# Side-chain changes in a nanobody against a DUF2533 protein

A tyrosine on one helix of the target, with a glutamate beside it and a lysine one turn along, places an aromatic ring between opposite charges. The target is a DUF2533 domain-containing protein from Bacillaceae, and the site includes both helical surface and a stretch of loop. All structures here are predicted, and the differences in binding come from a computational assessment of them, not from measurement.

Target sequence: MSVHKGISDQLRQKNREISLFIQLDKEREAAITAAVDRCEANEPFTTDRINELASQINELAKQGSIPTRTYVTNAMIEEYVQKRR

Starting nanobody: QVQLQESGGGLVQAGGSLRLSCTTSGFTVSDYAMSWFRQAPGEEREFVGEISSFLGSTRYADSVKGRFTISRDNAKNTFYLQMNSLKTEDTAVYYCARRENPWLSSPYEEDFDPWGQGTQVTVSS

Backbone model:
């Protein structure tokens, strides 16, 4: 197997990881925004989707190319909103 | 009132071990990601490591990876930094901090509030 093929496979894998991270992180940020907006409006909210996305990102990050993401609790959202009032 | 207090610092010989504690009050420690930072004289604060909210997964700065371990005891509302194979370059004031920003997981100190007062660790050769 040629060196060019091995290098190309590594680059394709890294590109897939980066692309998936960008997609997952964009979705995670939107979910955080939605939870914050609901909390500000005194509406029920959950962090389940946020943490599902963070878990997928953190599993991907074990491969070494991308950053990890924090897990978010209801308490964290509530305190963040409270400090900004 | 939300508070953090570090303890366990001191003088230790290179190659030795030390365990720092961060006792917290006013919040449930497992509800937040909790981090250790350190600051050597004349340097800026440096991220050491973090234990995540909820699941308790950990991550570390490259300079301490494999030598330092973060853990927590939810019943005592306390988290710890176990430092092994200490080097003279580990000499610093060590701070615990609570991550407050839900969007970010960066090692930047502005993402954390509150902070402890710090505990001195001195590693002698």
């Amino acid at each position: 197997m040629s060196v060019h093929k091995g290098i190309s496979d590594q680059l394709r894998q890294k590109n897939r990881e980066i692309s998936l991270f960008i997609q997952l992180d964009k979705e995670r940020e939107a979910a955080i925004t939605a939870a914050v907006d609901r909390c500000e409006a005194n509406e029920p909210f959950t962090t389940d989707r946020i943490n599902e996305l963070a878990s997928q990102i953190n599993e991907l990050a074990k491969q070494g190319s991308i950053p990890t993401r924090t897990y978010v609790t209801n308490a964290m959202i509530e305190e963040y909103v409270q400090k900004r009032r | 009132q939300v508070q953090l207090q570090e303890s366990g610092g001191g003088l230790v010989q290179a190659g030795g071990s030390l365990r720092l504690s961060c006792t917290t009050s006013g919040f449930t420690v497992s509800d937040y990601a909790m981090s250790w930072f350190r600051q050597a004289p004349g340097e800026e604060r440096e991220f050491v490591g973090e234990i995540s909210s909820f699941l308790g997964s950990t991550r570390y700065a490259d300079s301490v990876k494999g030598r330092f371990t973060i853990s927590r005891d939810n019943a005592k509302n306390t988290f710890y930094l176990q430092m092994n194979s200490l080097k003279t370059e580990d000499t610093a004031v060590y701070y615990c901090a609570r991550r407050e920003n839900p969007w970010l997981s960066s090692p930047y100190e502005e993402d954390f509030d509150p902070w402890g007062q710090g505990t001195q660790v001195t590693v002698s050769s």

Numbering is sequential along each chain and follows no antibody scheme. The nanobody uses all three of its binding loops: CDR1 meets target Thr73, Ala75, Met76 and Glu79, CDR2 meets target Tyr71, and CDR3 covers the surface around that helical tyrosine, target Tyr80. Each trial modifies the best design so far, called the reference, and is compared with it.

## Glu100Trp + Ser105Gly

Looking at Glu100Trp + Ser105Gly, both in CDR3, the predicted binding verdict is strongly favorable. Binder Glu100 forms a salt bridge with target Lys83, whereas Trp100 lies against both Lys83 and Tyr80. An indole ring suits an aromatic neighbor and the hydrocarbon stem of a lysine. Binder Ser105 hydrogen-bonds to target Arg69 and the Thr68 backbone, while Gly105 only grazes that loop. This trial alone cannot divide the credit. Both changes enter the reference.

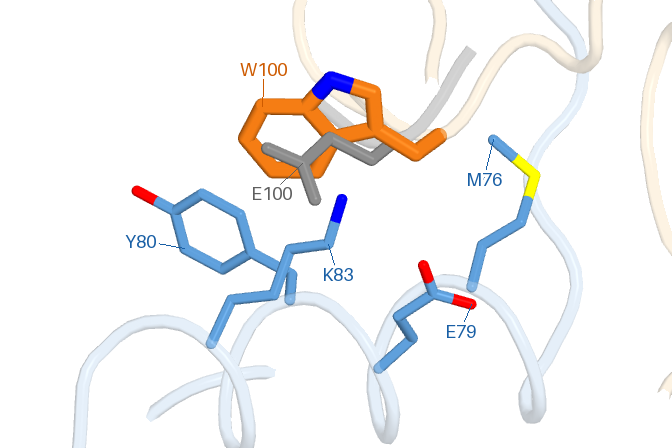
Glu100Trp near target Met76, Glu79, Tyr80 and Lys83, with the old side chain in gray, the new one in orange and target residues in blue. The close-ups each come from a single predicted structure, whose polar contacts are dashed; the discussion ignores those that don't recur across predictions.

## Trp100Glu

In the presence of Trp100Glu, predicted binding appears greatly diminished. The ring that rests on target Tyr80 and Lys83 is gone, and the nanobody can no longer be placed reliably. This reversal isolates position 100: with Gly105 present, broad packing seems worth much more than a possible salt bridge. Trp100 stays.

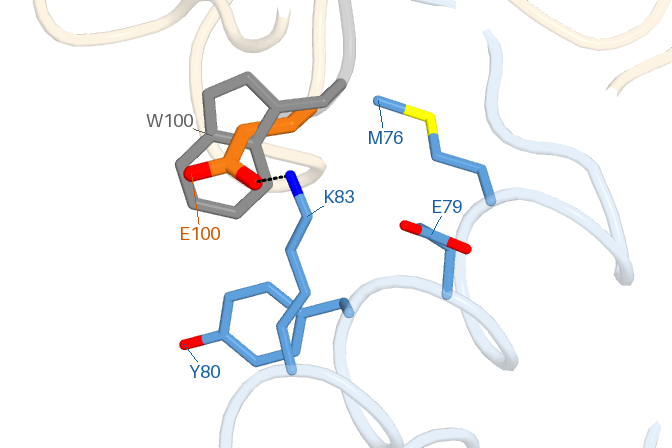
Trp100Glu beside target Met76, Glu79, Tyr80 and Lys83.

## Gly105Ser

If Gly105Ser is made, the nanobody is expected to bind worse. Serine makes more contact than glycine, touching target Arg69 and hydrogen-bonding to the Thr70 backbone. Elsewhere, binder Leu55 gains contact with target Tyr71, but binder Arg59 loses its hydrogen bond to target Thr68. Glycine may let CDR3 adopt a shape or a close approach that a side chain hinders, and it is retained.

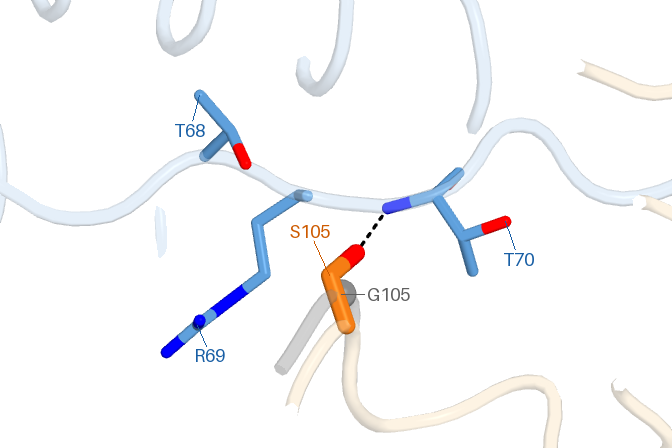
Gly105Ser beside target Thr68, Arg69 and Thr70.

## Val29Phe + Gly105Ser

Computationally, the nanobody carrying Val29Phe + Gly105Ser binds less well than the reference. Binder position 29, in CDR1, makes no lasting target contact with either side chain. Ser105 again meets target Arg69 and the Thr70 backbone. Since serine alone is already unfavorable, there is little to conclude about phenylalanine. Neither change is kept.

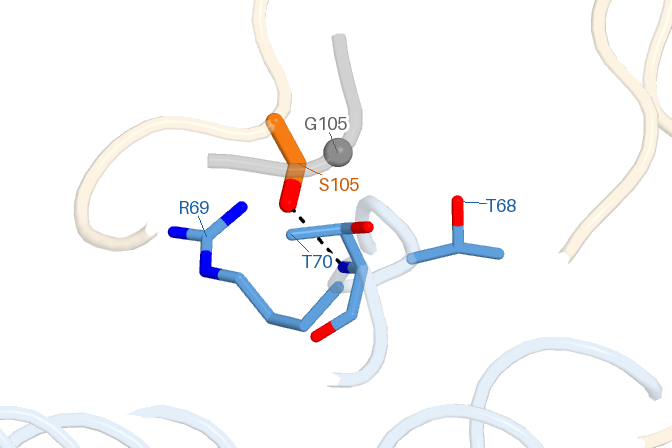
The Gly105Ser change of this pair, with target Thr68, Arg69 and Thr70.

## Ser57Tyr + Asp113Arg

For Ser57Tyr + Asp113Arg, the computed binding verdict is strongly unfavorable. In CDR2, Tyr57 reaches target Tyr71, which serine does not, while binder Phe54 loses its contact with that ring. In CDR3, Arg113 replaces a salt bridge to target Lys83 with a pairing of positive charges. Repulsion is a plausible cause, though the CDR2 change may contribute. The reference stands.

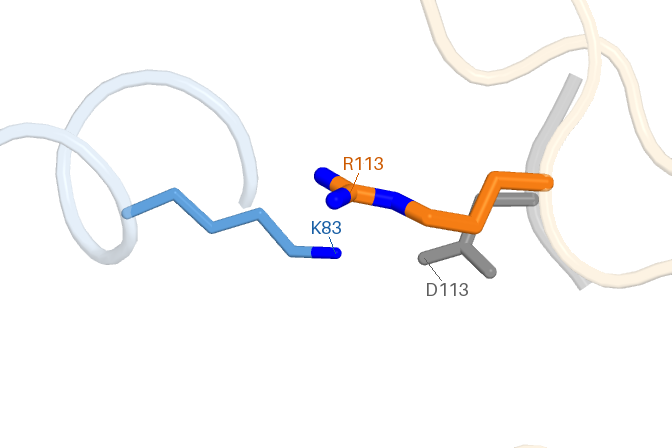
Asp113Arg next to target Lys83.

## Arg99Val + Gly105Tyr

With Arg99Val + Gly105Tyr in CDR3, modelled binding appears much weaker. Binder Arg99 rests against target Thr70, whereas the shorter valine only brushes Thr70 and Met76. Tyr105 packs against and hydrogen-bonds to target Glu29, away from the loop that glycine borders. Lost packing and a displaced CDR3 could both matter, and the pair is dropped.

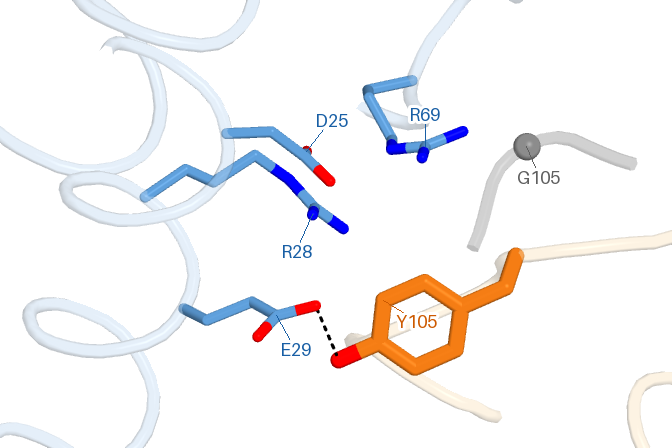
Gly105Tyr near target Asp25, Arg28, Glu29 and Arg69, with the old binder laid onto the new pose.

## Tyr32Ala + Arg98Lys

If Tyr32Ala + Arg98Lys is introduced, the nanobody is predicted to bind far worse. In the reference, Tyr32 of CDR1 lies across target Ala75, Met76 and Glu79, hydrogen-bonding to Glu79 and the Ala75 backbone. Arg98 of CDR3 forms a salt bridge with the same glutamate. Alanine removes the ring and hydroxyl, while lysine keeps the charge in a different shape. The variant has no dependable pose to show which loss matters more, and it is set aside.

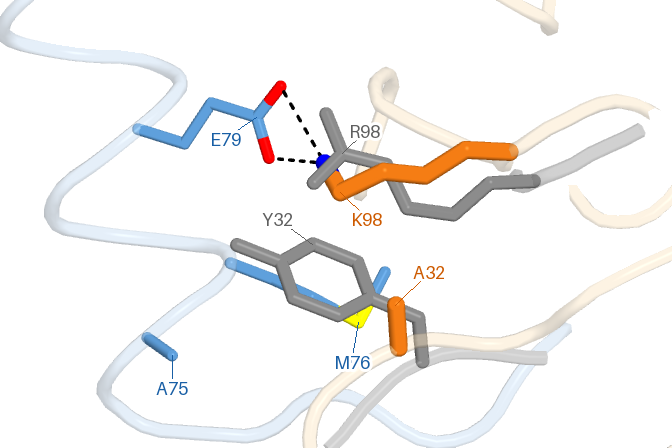
Tyr32Ala + Arg98Lys with target Ala75, Met76 and Glu79.

## Tyr32Asn + Ser52Arg

In the calculation, the nanobody carrying Tyr32Asn + Ser52Arg binds much less well than the reference. Asparagine can form hydrogen bonds but lacks tyrosine's reach and flat surface. Ser52 in CDR2 just skims target Tyr71, where arginine might be crowded. These remain suggestions, because no trustworthy bound arrangement emerges. Neither change is carried forward.

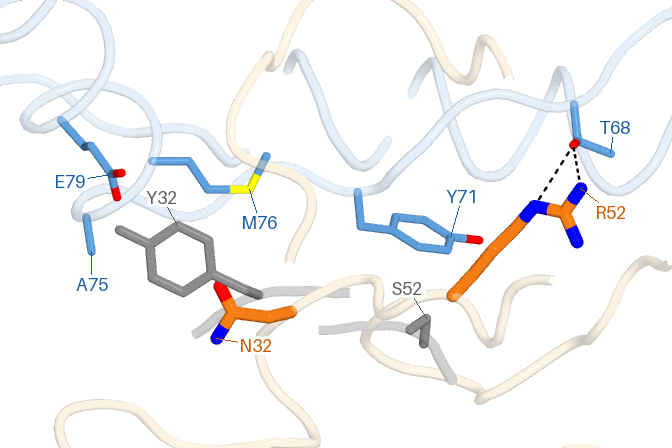
Tyr32Asn + Ser52Arg with target Thr68, Tyr71, Ala75, Met76 and Glu79.

## Trp103Leu

Looking at Trp103Leu, the predicted verdict on binding is strongly unfavorable. Trp103 in CDR3 spans target Glu29, Ile32, Thr33 and Tyr80, and hydrogen-bonds to Tyr80. Leucine preserves the backbone hydrogen bond to target Arg28 and still touches Ile32 and Tyr80, but loses the rest. This single change suggests that hydrophobicity is not enough: the site seems to need the breadth of the indole, and perhaps its NH donor. Trp103 stays.

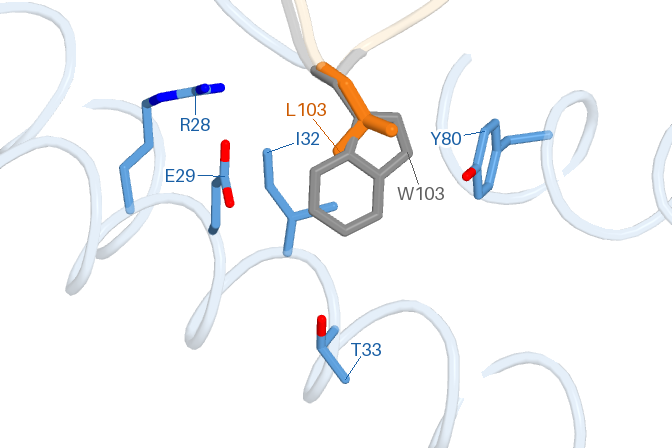
Trp103Leu among target Arg28, Glu29, Ile32, Thr33 and Tyr80.

## Tyr32Trp + Gly105Tyr

In the presence of Tyr32Trp + Gly105Tyr, computed binding appears sharply reduced. Trp32 still covers target Ala75, Met76 and Glu79, but without tyrosine's hydrogen bonds. Tyr105 now leans on target Arg69, and the bond from binder Arg59 to target Thr68 disappears. Either the missing polar contacts or the added bulk could be responsible. The reference is unchanged.

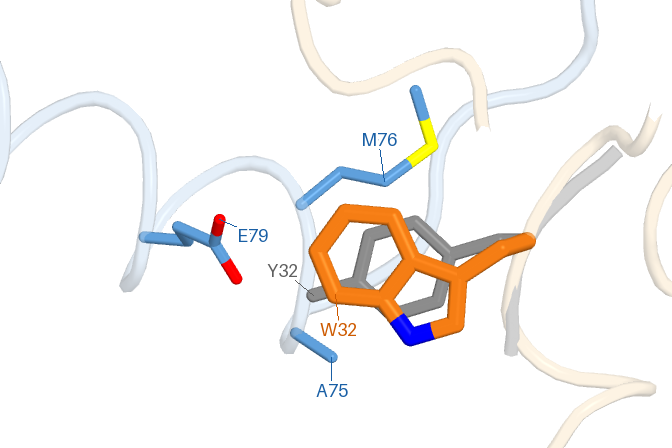
Tyr32Trp against target Ala75, Met76 and Glu79.

## Tyr32Phe + Arg99Glu

If Tyr32Phe + Arg99Glu is made, binding is expected to be far worse. Lacking the hydroxyl, Phe32 touches target Ala75 and Met76 but makes no hydrogen bonds and no longer meets Glu79. Glu99 hydrogen-bonds to target Thr70 in place of arginine's packing. Binder Phe54 and Arg59 also lose hold of target Tyr71 and Thr68, respectively. The result fits a role for the hydroxyl, but the accompanying charge reversal prevents a clean assignment. Both changes are dropped.

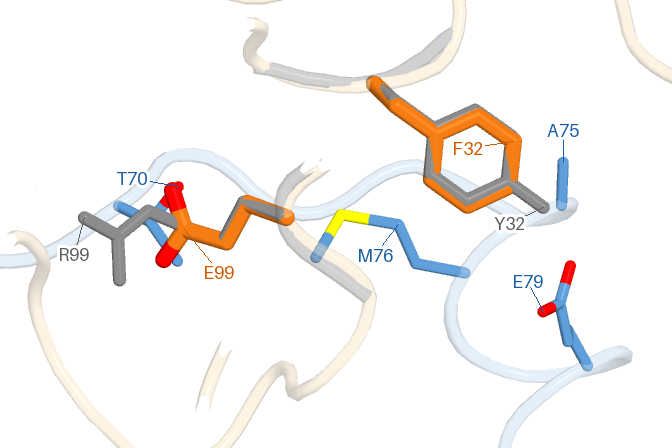
Tyr32Phe + Arg99Glu with target Thr70, Ala75, Met76 and Glu79.

## Trp100Tyr + Trp103Arg

Computationally, the nanobody with Trp100Tyr + Trp103Arg binds very poorly relative to the reference. Tyr100 reaches target Lys83 but not Tyr80. Arg103 gains a salt bridge to target Glu29 and keeps the hydrogen bonds to Arg28 and Tyr80, yet its packing shrinks to Ile32. Binder Leu55 also replaces Phe54 against target Tyr71. The new charge pair apparently cannot make up for the lost aromatic surface, so both tryptophans remain.

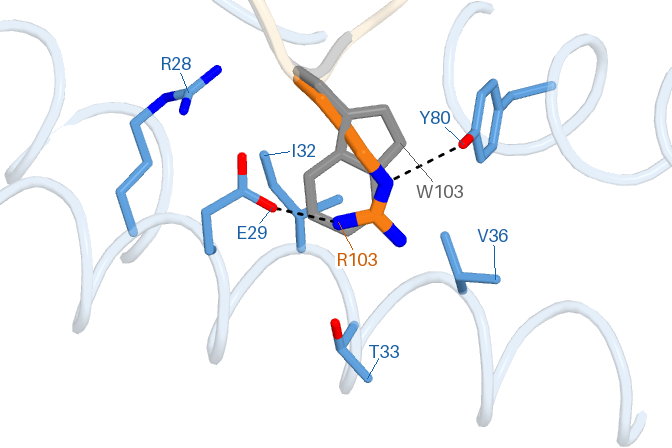
Trp103Arg among target Arg28, Glu29, Ile32, Thr33, Val36 and Tyr80.

## Arg99Tyr + Trp100Arg

For Arg99Tyr + Trp100Arg, the modelled binding verdict is strongly unfavorable. The pair replaces the side chains resting on target Thr70, Tyr80 and Lys83, and no reliable pose results. Arg100 would bring a positive charge near target Lys83 while removing the indole, although its effect cannot be separated from that of Tyr99. Neither is adopted.

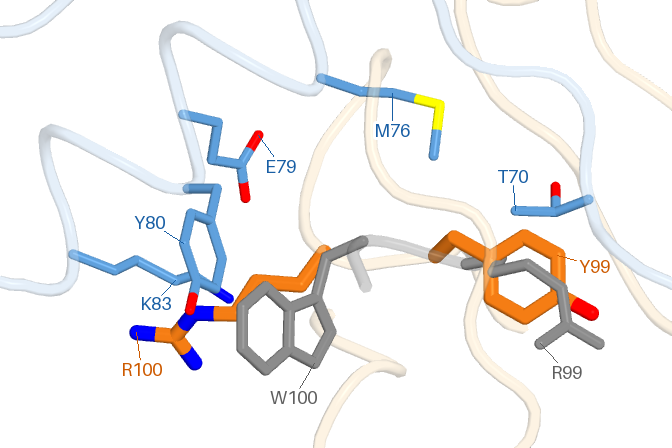
Arg99Tyr + Trp100Arg laid onto the earlier design's pose, with target Thr70, Met76, Glu79, Tyr80 and Lys83.

## Arg59Leu + Arg99Lys

With Arg59Leu + Arg99Lys present, predicted binding appears greatly diminished. Leu59 in CDR2 cannot supply arginine's hydrogen bond to target Thr68 and makes no stable contact, while Lys99 still lies against target Thr70. The lost bond is the visible difference, but it may not explain so large a drop, and lysine may be an imperfect substitute. Both arginines stay.

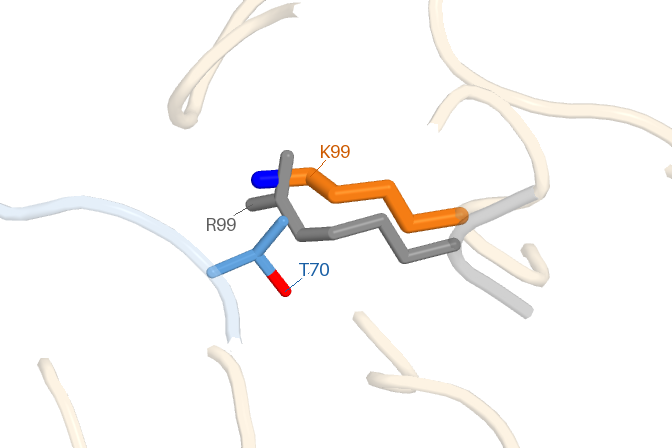
Arg99Lys beside target Thr70.

## Trp100Lys

If Trp100Lys is made, the nanobody is predicted to bind far worse. A flexible, charged chain replaces the ring on target Tyr80 and Lys83, and the complex cannot be modelled with confidence. Glutamate and lysine both fare badly as single changes here, which points to the missing ring more than to the sign of the charge. Trp100 is retained.

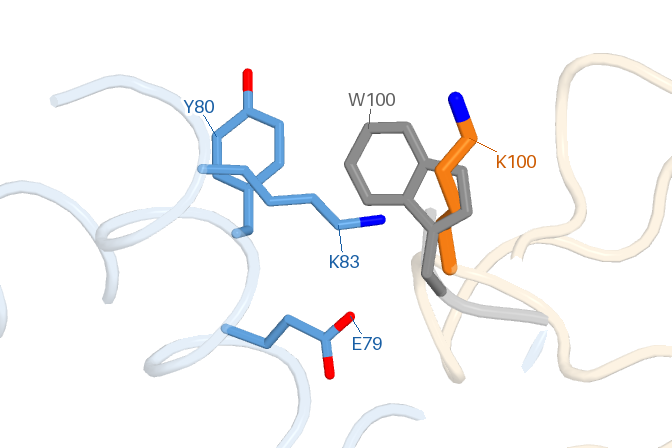
Trp100Lys laid onto the earlier design's pose, with target Glu79, Tyr80 and Lys83.

## Phe54Met

Computationally, the nanobody carrying Phe54Met binds better than the reference. Phe54 in CDR2 contacts target Tyr71, whereas methionine settles against Thr73, farther along the same loop. A flexible, unbranched side chain may follow this surface more easily than a rigid ring, though the exchange of partners does not itself explain the gain. Met54 joins the reference.

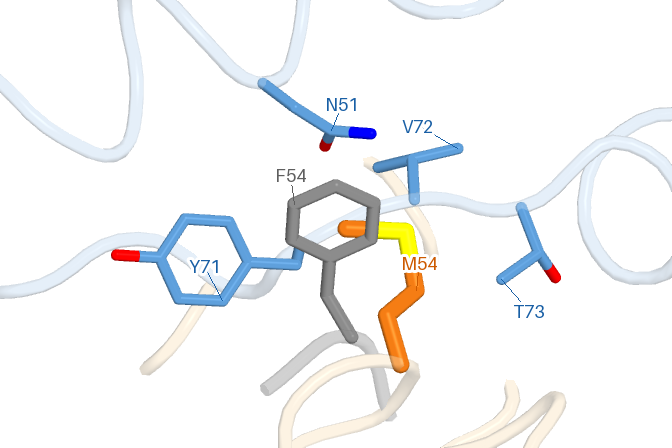
Phe54Met near target Asn51, Tyr71, Val72 and Thr73.

## Tyr32Arg + Trp100Ser

Looking at Tyr32Arg + Trp100Ser, the predicted binding verdict is strongly unfavorable. The pair strips away the rings that cover the target helix from Ala75 to Lys83, leaving no convincing pose. Arg32 could in principle pair with target Glu79, but nothing indicates that it does, and serine offers little packing surface. The reference stands.

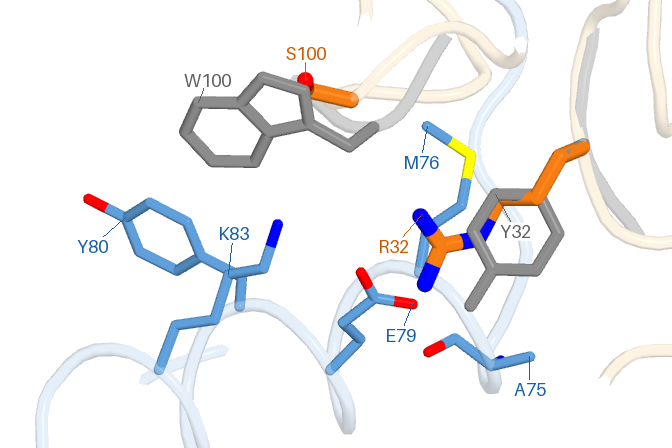
Tyr32Arg + Trp100Ser laid onto the earlier design's pose, with target Ala75, Met76, Glu79, Tyr80 and Lys83.

## Asp31Asn + Arg99Leu

In the presence of Asp31Asn + Arg99Leu, modelled binding appears much reduced. Asn31 in CDR1 keeps the backbone hydrogen bond to target Thr73 and the contact with Ala75, and adds packing against Thr73. Leu99 still meets target Thr70, and binder Pro102 gains a backbone hydrogen bond to target Arg28. These contacts do not explain the loss. Each change removes a charge, which may matter, and neither is kept.

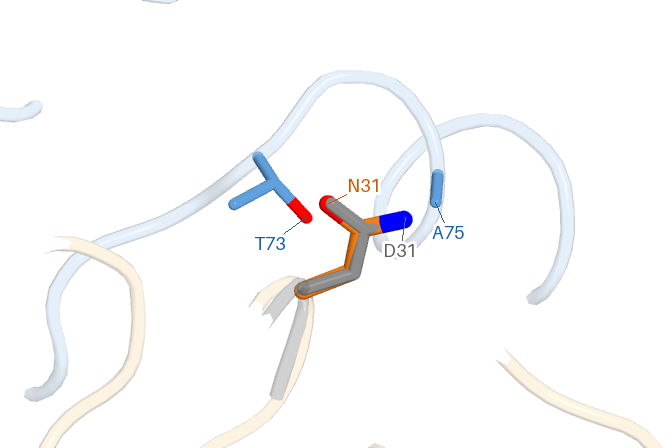
Asp31Asn beside target Thr73 and Ala75.

## Phe54Met + Glu100Trp + Ser105Gly together

The best design overall carries these three changes and is predicted to bind far better than the start, with moderate confidence in its modelled interface.

Final nanobody: QVQLQESGGGLVQAGGSLRLSCTTSGFTVSDYAMSWFRQAPGEEREFVGEISSMLGSTRYADSVKGRFTISRDNAKNTFYLQMNSLKTEDTAVYYCARRWNPWLGSPYEEDFDPWGQGTQVTVSS

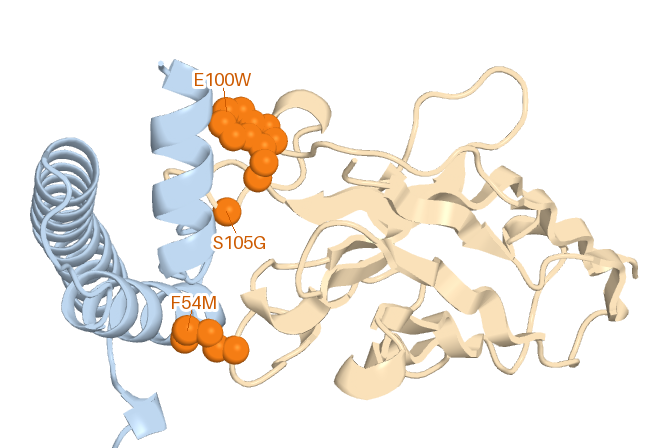
The whole final complex, with the target in pale blue, the nanobody in pale orange and the side chains that differ from the start as orange spheres.

Against this target, the predictions favor broad aromatic side chains on the helices. The clearest cases are binder Trp100, on target Tyr80 and Lys83, and binder Trp103, spanning target Glu29, Ile32 and Tyr80. Along the target loop they favor glycine at binder position 105 and flexible methionine at 54. Single changes support all four preferences.

Paired changes give less direct support for keeping binder Tyr32, with its ring and hydroxyl, and Arg98 at target Glu79, and an acidic binder residue 113 opposite target Lys83. The same holds for binder Asp31, Arg99 and Arg59, although Arg59 shows no steady contact in the final model.

The predictions disfavor smaller or charged replacements for the tryptophans, a side chain at binder position 105, and added positive charge near target Lys83. They favor preserving the aromatic packing around target Tyr80, even when giving it up would buy a salt bridge.